Side-chain replacements in a minibinder against the ribonuclease P protein component

The target is the ribonuclease P protein component from Alphaproteobacteria.

Target sequence: MTRPAVERLKRRAEFVALSRAKRSTAQPGLVLQAAKRRDLPGPTRPGLTDNAVRIGFTASKKVGGAVQRNRAKRRLRAIADEVLVPHAKSGVDFVLIARAGTLDRRFDDLRTDMEKAMKRLKVWTISDDRNTTPNAHQPSRQDGRGSSE

Starting binder sequence: SKELEERRERLERRYEEYMKKLDEYAKKFEKEDDDGDEEDDDDDPEFDAYLEVLMMYVKVLAQMEELEEEEEQ

Predicted structure:
């Protein structure tokens, strides 16, 4: 299994620059924003490959106080790890924003929200873009290595 | 129709207003010229204000998409 490297966007300037790319869509449980990494102003990215996925997380005040916002961000991080990272188009930076409904929405519905958002912004890739990993079924995933021990 | 055109004009004005505010925030954050690490956004009132504008902007985008669908019918 060759998951792309994942890095967090944390700087205010990065969040703002990404929002100006005009590639945003709202789903009931989240807002997704995307921007081509090359279009963002920013420092050099030494060591960052085109395969890496960069993601920022934040939460609308309508989610609640700090505890609720942190919980919502944890839910979005889980969804991103499960859905966004395996399907993310190369060379794209993302921001996920928690909304009022993020905490109350079923996880399955958040998964669907994520997929729909990515497809709407045309940043969804099908698995065959990664079909050239010759040992995609290497034992290091979850196969007999784990069970034989 | 005349009503749809008026709605479009109102949405376009709001879109431009919010884009201008977002641009002002971008200039402000660049001008601060600090390497600050904003790992915890919860204690940042200025970033919260920016995010509020962003959420209004996203709402306008959704409304413009709805209007485009109505105009195609």
């Amino acid at each position: 299994m060759t998951r792309p490297a994942v890095e967090r966007l944390k700087r205010r300037a990065e969040f703002v620059a990404l929002s100006r790319a005009k590639r945003s869509t709202a789903q009931p449980g989240l807002v997704l924003q995307a921007a081509k990494r090359r279009d963002l102003p920013g420092p050099t990215r030494p060591g960052l490959t085109d395969n890496a996925v960069r993601i920022g997380f934040t939460a609308s005040k309508k989610v609640g106080g700090a505890v609720q916002r942190n919980r919502a961000k944890r839910r979005l991080r889980a969804i991103a790890d499960e859905v966004l990272v395996p399907h993310a188009k190369s060379g794209v930076d993302f921001v996920l924003i928690a909304r009022a409904g993020t905490l109350d929405r079923r996880f399955d519905d958040l998964r669907t929200d994520m997929e729909k958002a990515m497809k709407r912004l045309k940043v969804w890739t099908i698995s065959d873009d990664r079909n050239t990993t010759p040992n995609a079924h290497q034992p290091s995933r979850q196969d007999g290595r784990g069970s034989s021990e | 129709s005349k009503e749809l055109e008026e709605r479009r004009e109102r949405l376009e004005r709001r879109y431009e207003e919010y884009m201008k505010k977002l641009d002002e925030y971008a200039k402000k954050f660049e001008k601060e010229d600090d390497d600050g690490d904003e790992e915890d956004d919860d204690d940042d009132p200025e970033f919260d204000a920016y995010l509020e504008v962003l959420m209004m902007y996203v709402k306008v985008l959704a409304q413009m998409e709805e209007l485009e669908e109505e105009e195609e019918q």

All structures and outcomes here come from predictions, and no affinity has been measured.

The mutant Phe47Thr/Tyr50Phe ranks worse than the starting design, which remains the parent. Both positions are in the binder's second helix. Phe47 lies against the target's Arg12 and Phe15, whereas threonine offers only a hydrogen bond to Arg12. Phe50 keeps its ring against the target's Phe15 and Val16 but lacks the tyrosine's hydrogen bonds to Ser19 and the Phe15 backbone. This pair alone cannot show which loss matters.

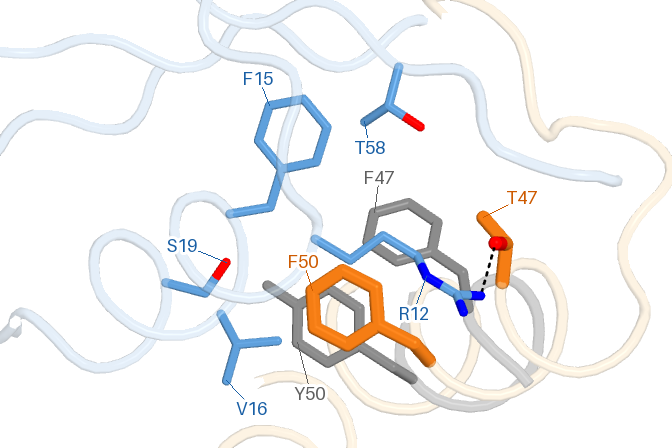
Phe47Thr and Tyr50Phe beside the target's Arg12, Phe15, Val16 and Ser19, with old side chains in gray, new ones in orange and target residues in blue. In every panel, a dashed line is a polar contact in that particular model; the text counts only contacts that most of the models share.

Glu38Arg comes out ahead in the prediction and becomes the parent. In the acidic loop between the binder's helices, Glu38 only grazes the target's Lys10. Arg38 makes a main-chain hydrogen bond with that lysine and rests on the target's Phe15. An added positive charge is an unlikely advantage near so many basic residues, so the gain probably reflects packing and a reseated loop.

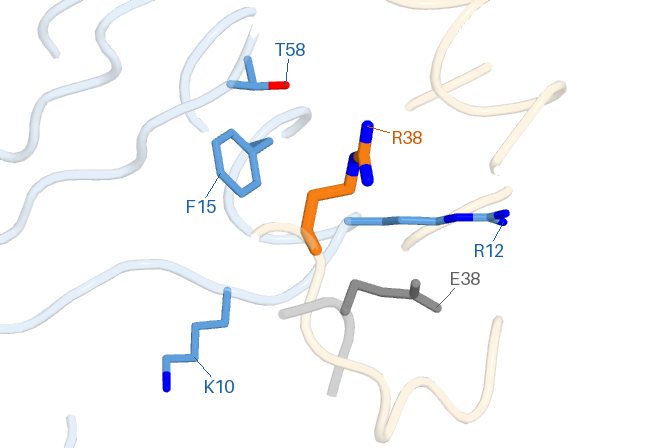
Glu38Arg with the target's Lys10, Arg12 and Phe15.

Leu54Thr/Ala62Asp is computed to be favorable, and both replacements are carried forward. In the second helix, Leu54 touches the target's Ser19 and Ile97. Threonine gives up Ile97 but hydrogen-bonds to Ser19, a natural partner for its hydroxyl. Asp62 comes just within reach of the target's Thr25, Ala26 and Arg120, where alanine has no lasting contact. The binder's Met19 and Leu22 also settle against the target's Arg20. Either replacement could be responsible.

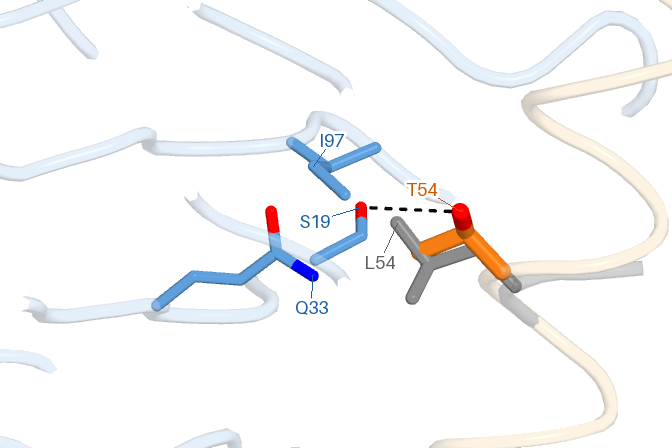
Leu54Thr with the target's Ser19, Gln33 and Ile97.

Tyr50Arg ranks far worse, and the parent is kept. Arginine still touches the target's Val16 and hydrogen-bonds to Ser19, but it loses the ring's packing on Phe15 and Ser19 and the bond to the Phe15 backbone. The binder's Asp42 also parts from the target's Lys73. A flexible, charged chain appears to be a poor substitute for a ring on this largely nonpolar patch.

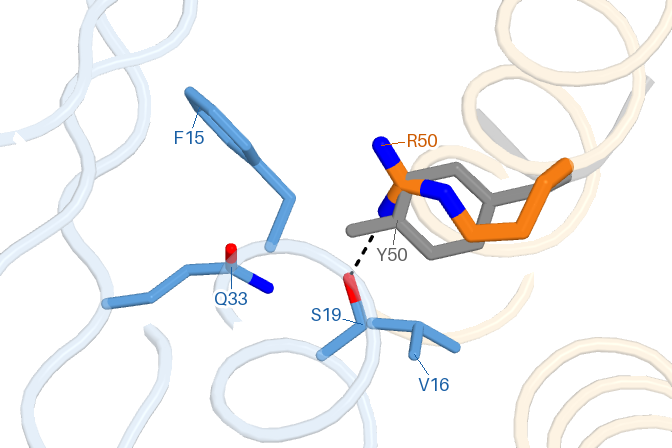
Tyr50Arg with the target's Phe15, Val16 and Ser19.

Asp37Arg/Asp42Ile/Phe47Leu comes out far behind in the prediction and is dropped. In the binder's loop, Arg37 withdraws from the target's Lys10, and Ile42 has nothing to replace the aspartate's salt bridge to Lys73. Leu47 keeps the target's Arg12 but no longer reaches Phe15. Poorer charge matching and the missing ring could both contribute.

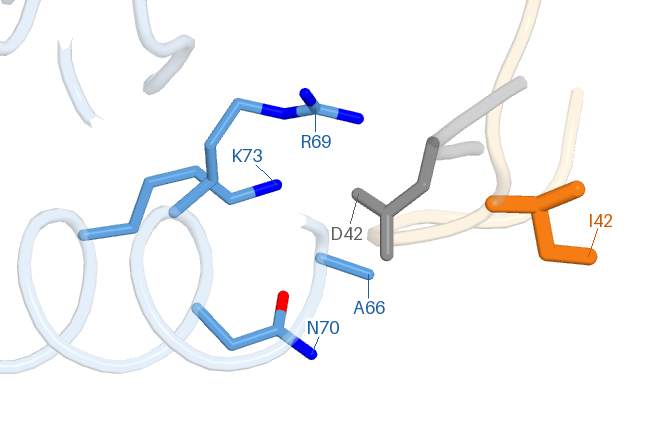
Asp42Ile with the target's Ala66, Arg69, Asn70 and Lys73.

Tyr25Phe ranks about level with the parent and is not adopted. This residue in the binder's first helix goes from brushing the target's Val16 to packing against it. The hydroxyl seems dispensable, and the closer contact brings no clear benefit.

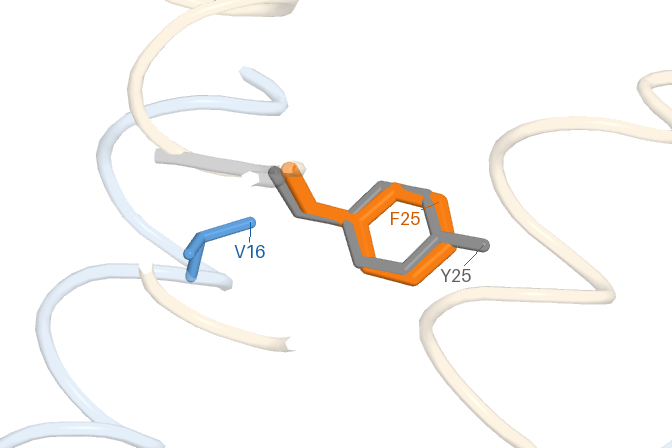
Tyr25Phe with the target's Val16.

Tyr15Gln/Asp48Gln ranks better and becomes the parent. In the first helix, Gln15 largely gives up the tyrosine's packing and hydrogen bond with the target's Lys22. In the second, Asp48 merely rests against the target's Lys61, whereas the longer Gln48 hydrogen-bonds to the backbone of Ala59 and Lys61 and lies along Ser60 and Lys61. The binder's Asp33 also gains backbone bonds to the target's Arg12 and Ala13. Gln48 is the more plausible source of the gain, though it is not tested alone.

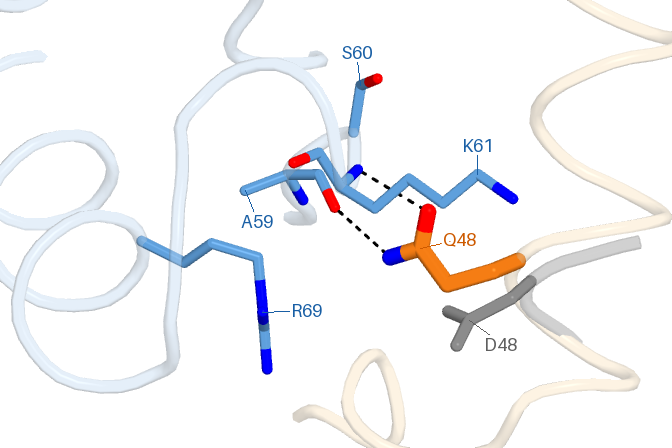
Asp48Gln with the target's Ala59, Ser60 and Lys61.

Tyr25Glu/Glu46Leu is computed to be strongly unfavorable, so the parent stands. Glu25 trades packing on the target's Val16 for a salt bridge to Arg12, while Leu46, in the second helix, loses the glutamate's bridge to that same arginine and finds no other partner. The binder's Leu22 also leaves the target's Ser19 and Arg20. Moving the acid apparently fails to compensate, perhaps because the first helix's packing is disturbed.

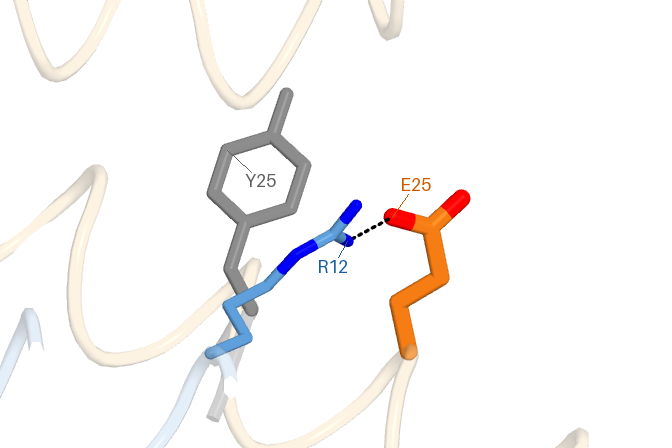
Tyr25Glu with the target's Arg12, the old binder laid onto the new pose.

With Leu22Met/Glu39Thr, the design ranks worse and the parent is retained. Met22 in the first helix covers the target's Ser19 and Arg20 as leucine does, and loop position 39 stays only loosely near Lys10. These contacts do little to explain the result. One possibility is a rearranged loop, since the binder's Asp41 and Asp42 lose their links to the target's Arg12 and Thr58, respectively.

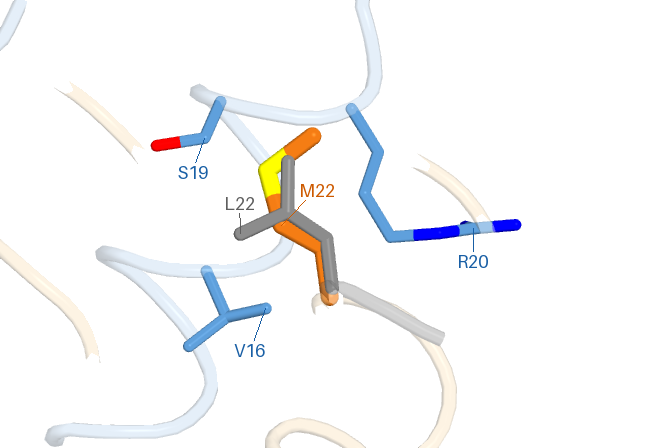
Leu22Met with the target's Val16, Ser19 and Arg20.

Val58Ala/Glu65Gln leaves the prediction essentially unchanged and is set aside. In the second helix, alanine keeps valine's contacts with the target's Ser24 and Thr25 but falls short of Ala26 and Val31. Gln65 rests on the target's Arg120 just as the glutamate does. New contacts nearby, including the binder's Leu51 on the target's Ile97, may offset the smaller side chain.

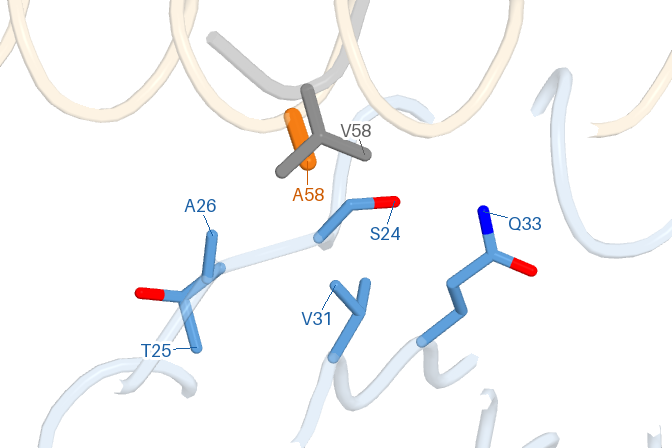
Val58Ala with the target's Ser24, Thr25, Ala26 and Val31.

Asp34Lys/Gly36Phe ranks about the same, and the parent stays. Loop position 34 hydrogen-bonds to the target's Arg11 through its backbone, which either residue can do. Where glycine makes little contact, Phe36 packs against the target's Arg11, Arg12 and Phe15 and forms a main-chain bond with Lys10. The binder's Asp33 meanwhile loses its hold on the target's Arg12 and Ala13, so the loop may simply be exchanging contacts.

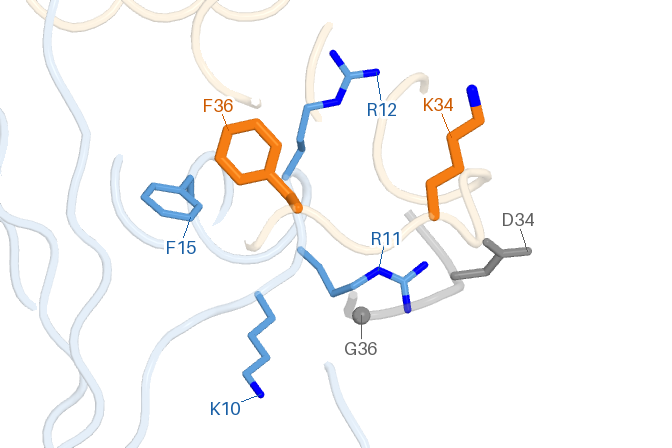
Gly36Phe and Asp34Lys with the target's Lys10, Arg11, Arg12 and Phe15, the old binder laid onto the new pose.

Gln15Leu/Phe47Leu comes out behind in the prediction and is discarded. Leu15 loses what was only a faint contact with the target's Lys22. Leu47 again keeps the target's Arg12 while losing Phe15. Every mutant so far that removes the Phe47 ring ranks worse, which suggests that it matters, although each carries other replacements.

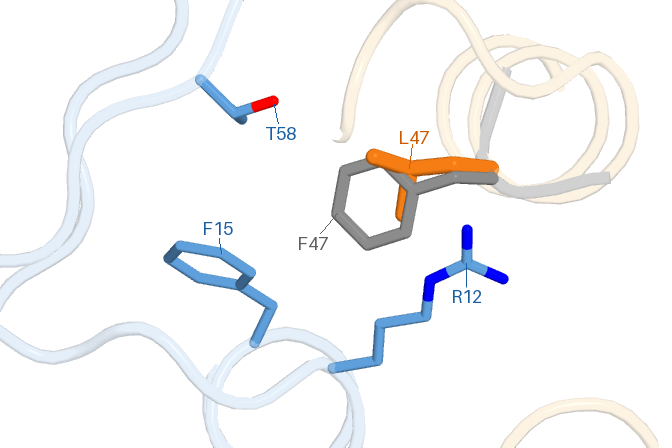
Phe47Leu with the target's Arg12, Phe15 and Thr58.

Tyr50Phe on its own is computed to be neutral and is not taken up. The ring still covers the target's Phe15, Val16 and Ser19, and losing the hydroxyl's hydrogen bonds has no evident cost. Together with Tyr50Arg, this suggests that the ring is the useful part. It also points to Phe47Thr as the likelier liability in the first mutant, though that had a different parent.

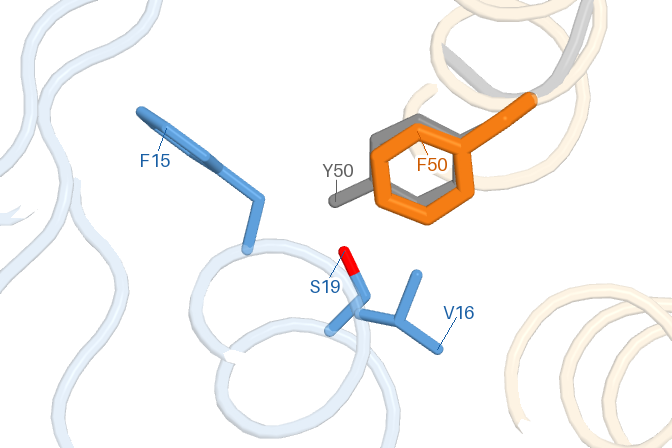
Tyr50Phe with the target's Phe15, Val16 and Ser19.

Leu22Val/Glu32Arg is computed to be unfavorable and is not carried forward. In the first helix, the shorter valine only skims the target's Ser19 and Arg20, where leucine packs. Position 32 stays at the fringe of the target's Arg12 but now carries the same charge, and the binder's Glu46 loses its salt bridge to that arginine. Looser packing and repulsion are both plausible causes.

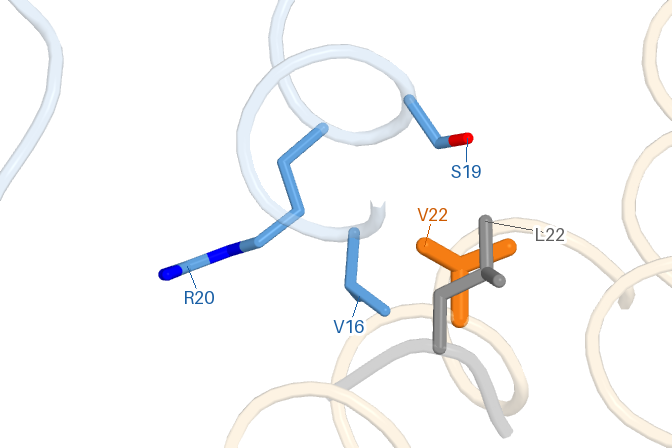
Leu22Val with the target's Val16, Ser19 and Arg20.

Glu46Tyr/Gln48Leu ranks worse, leaving the parent in place. Tyr46 forfeits the salt bridge to the target's Arg12 and gains no stable contact. Leu48 has no amide to bond with the backbone of the target's Ala59 and Lys61, and it stays only marginally near Ala59. Both sites seem better served by polar groups, but their costs cannot be separated.

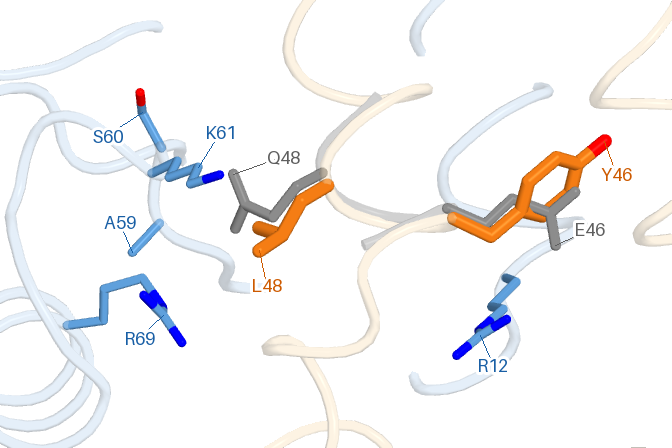
Gln48Leu and Glu46Tyr with the target's Arg12, Ala59, Ser60 and Lys61.

Glu32Gln/Asp40Ala/Tyr50Phe comes out ahead in the prediction, and all three replacements enter the parent. Gln32 hydrogen-bonds to the target's Arg12, which the glutamate scarcely reaches. In the loop, Ala40 gives up a salt bridge to the target's Arg8, tucks against Arg12 and Phe15, and makes a main-chain bond with Lys10. The binder's Asp33 and Asp37 now form salt bridges with the target's Arg12 and Arg11, respectively. Phe50 keeps the ring's packing and is neutral alone, so the gain probably comes from position 32, position 40 or both.

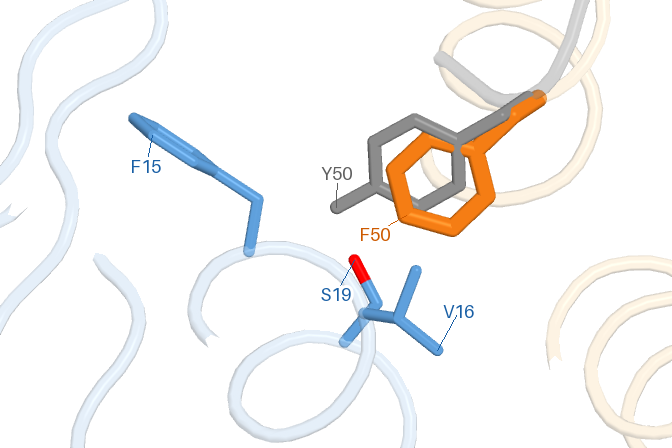
Tyr50Phe, as part of the triple mutant, with the target's Phe15, Val16 and Ser19.

Leu22Gln/Val58Leu ranks worse than this new parent and is dropped. Gln22 stays on the target's Ser19 and adds a hydrogen bond to Lys22. Leu58 keeps the target's Ser24 and Val31 but loses Thr25 and Ala26, and the binder's Thr54 no longer packs on Ser19. The larger side chain may sit poorly against these strand residues, though the loss of Leu22 could equally matter.

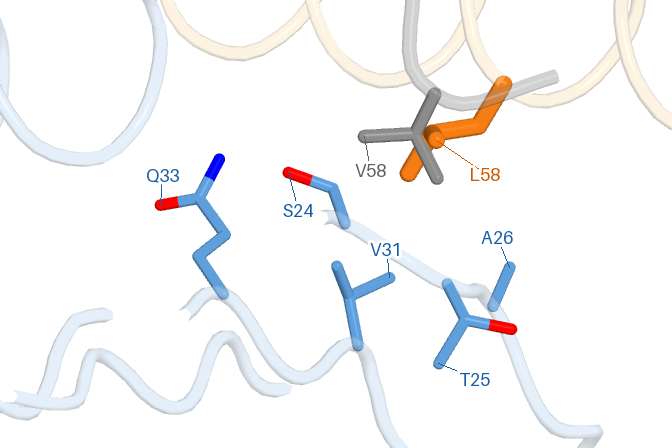
Val58Leu with the target's Ser24, Thr25, Ala26 and Val31.

Asp33Glu/Leu51Arg comes out behind in the prediction, so the parent holds. At the end of the first helix, Glu33 loses the aspartate's salt bridge to the target's Arg12. In the second helix, Arg51 extends leucine's contact with the target's Thr58 to Ala59 and Ser60 and adds hydrogen bonds, but it brings its charge close to Arg69. The binder's Asp42 loses its bridge to that arginine, and Gln48 its bond to Ala59. The new contacts seem to come at the expense of existing ones.

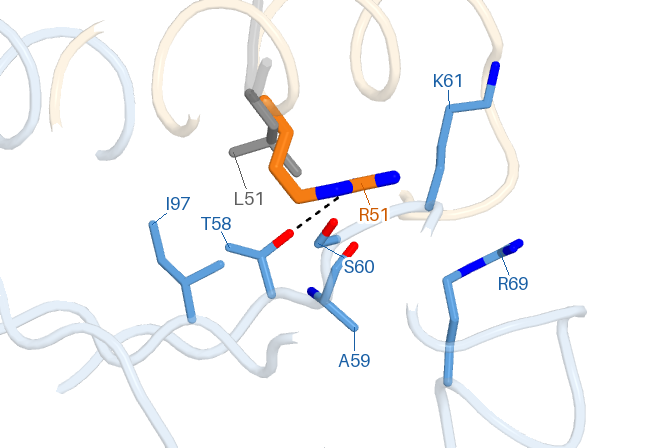
Leu51Arg with the target's Thr58, Ala59, Ser60 and Arg69.

Met55Leu/Glu66Asp ranks about even with the parent and is not kept. In the second helix, leucine covers the target's Val31 and Ile97 as methionine does, suggesting that either nonpolar chain suits this site. Asp66 turns a slight contact with the target's Arg120 into a salt bridge, without any clear benefit.

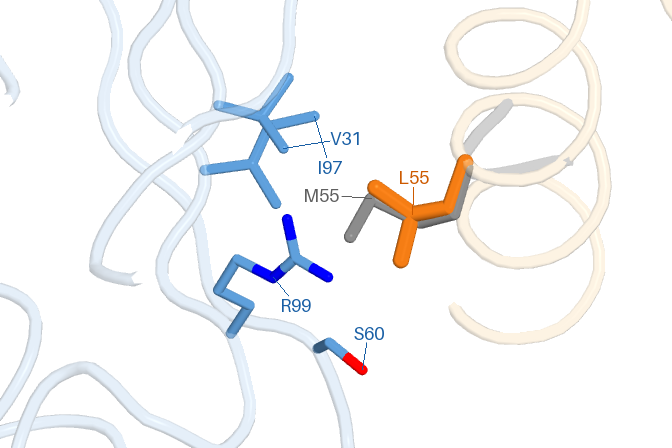
Met55Leu with the target's Val31 and Ile97.

The best design overall carries Tyr15Gln/Glu32Gln/Glu38Arg/Asp40Ala/Asp48Gln/Tyr50Phe/Leu54Thr/Ala62Asp. It ranks far better than the starting design, and its interface is predicted with confidence.

Final binder sequence: SKELEERRERLERRQEEYMKKLDEYAKKFEKQDDDGDREADDDDPEFQAFLEVTMMYVKVLDQMEELEEEEEQ

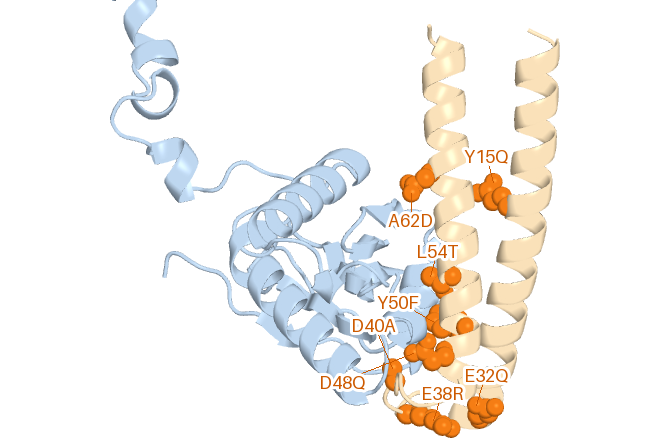
The whole final complex, with the target in pale blue, the binder in pale orange and the side chains that differ from the start as orange spheres.

The predictions favor aromatic rings at binder positions 47 and 50, covering the target's Arg12, Phe15, Val16 and Ser19. Phenylalanine or tyrosine serves at 50, and mutants that remove either ring all rank worse. Further along that helix, the favored design uses Gln48 to bond with the backbone of the target's Ala59 and Lys61, Thr54 to pair with Ser19, and Asp62 to engage Thr25, Ala26 and Arg120. Nonpolar side chains suit the target's strands, with leucine at binder position 51, methionine or leucine at 55, and valine or alanine at 58. On the first helix, leucine is the best-supported choice at 22, although its alternatives are tested only in pairs.

Around this core, the predictions favor acids facing the target's basic residues: the binder's Asp33 and Asp44 toward Arg12, Asp37 toward Arg11, and Asp42 toward Arg69 and Lys73. Glu46 is also worth keeping, since both mutants that replace it fall behind. The binder need not be acidic at every such position, as Gln32, Arg38 and Ala40 all arrive in favorable mutants and reach the target through hydrogen bonds or packing. The changes to avoid, on these predictions, are arginine at 50 and, less certainly, arginine at 32, 37 or 51 and nonpolar replacements at 42, 46 or 48. An added contact alone is a weak guide, especially when it displaces one the binder already makes.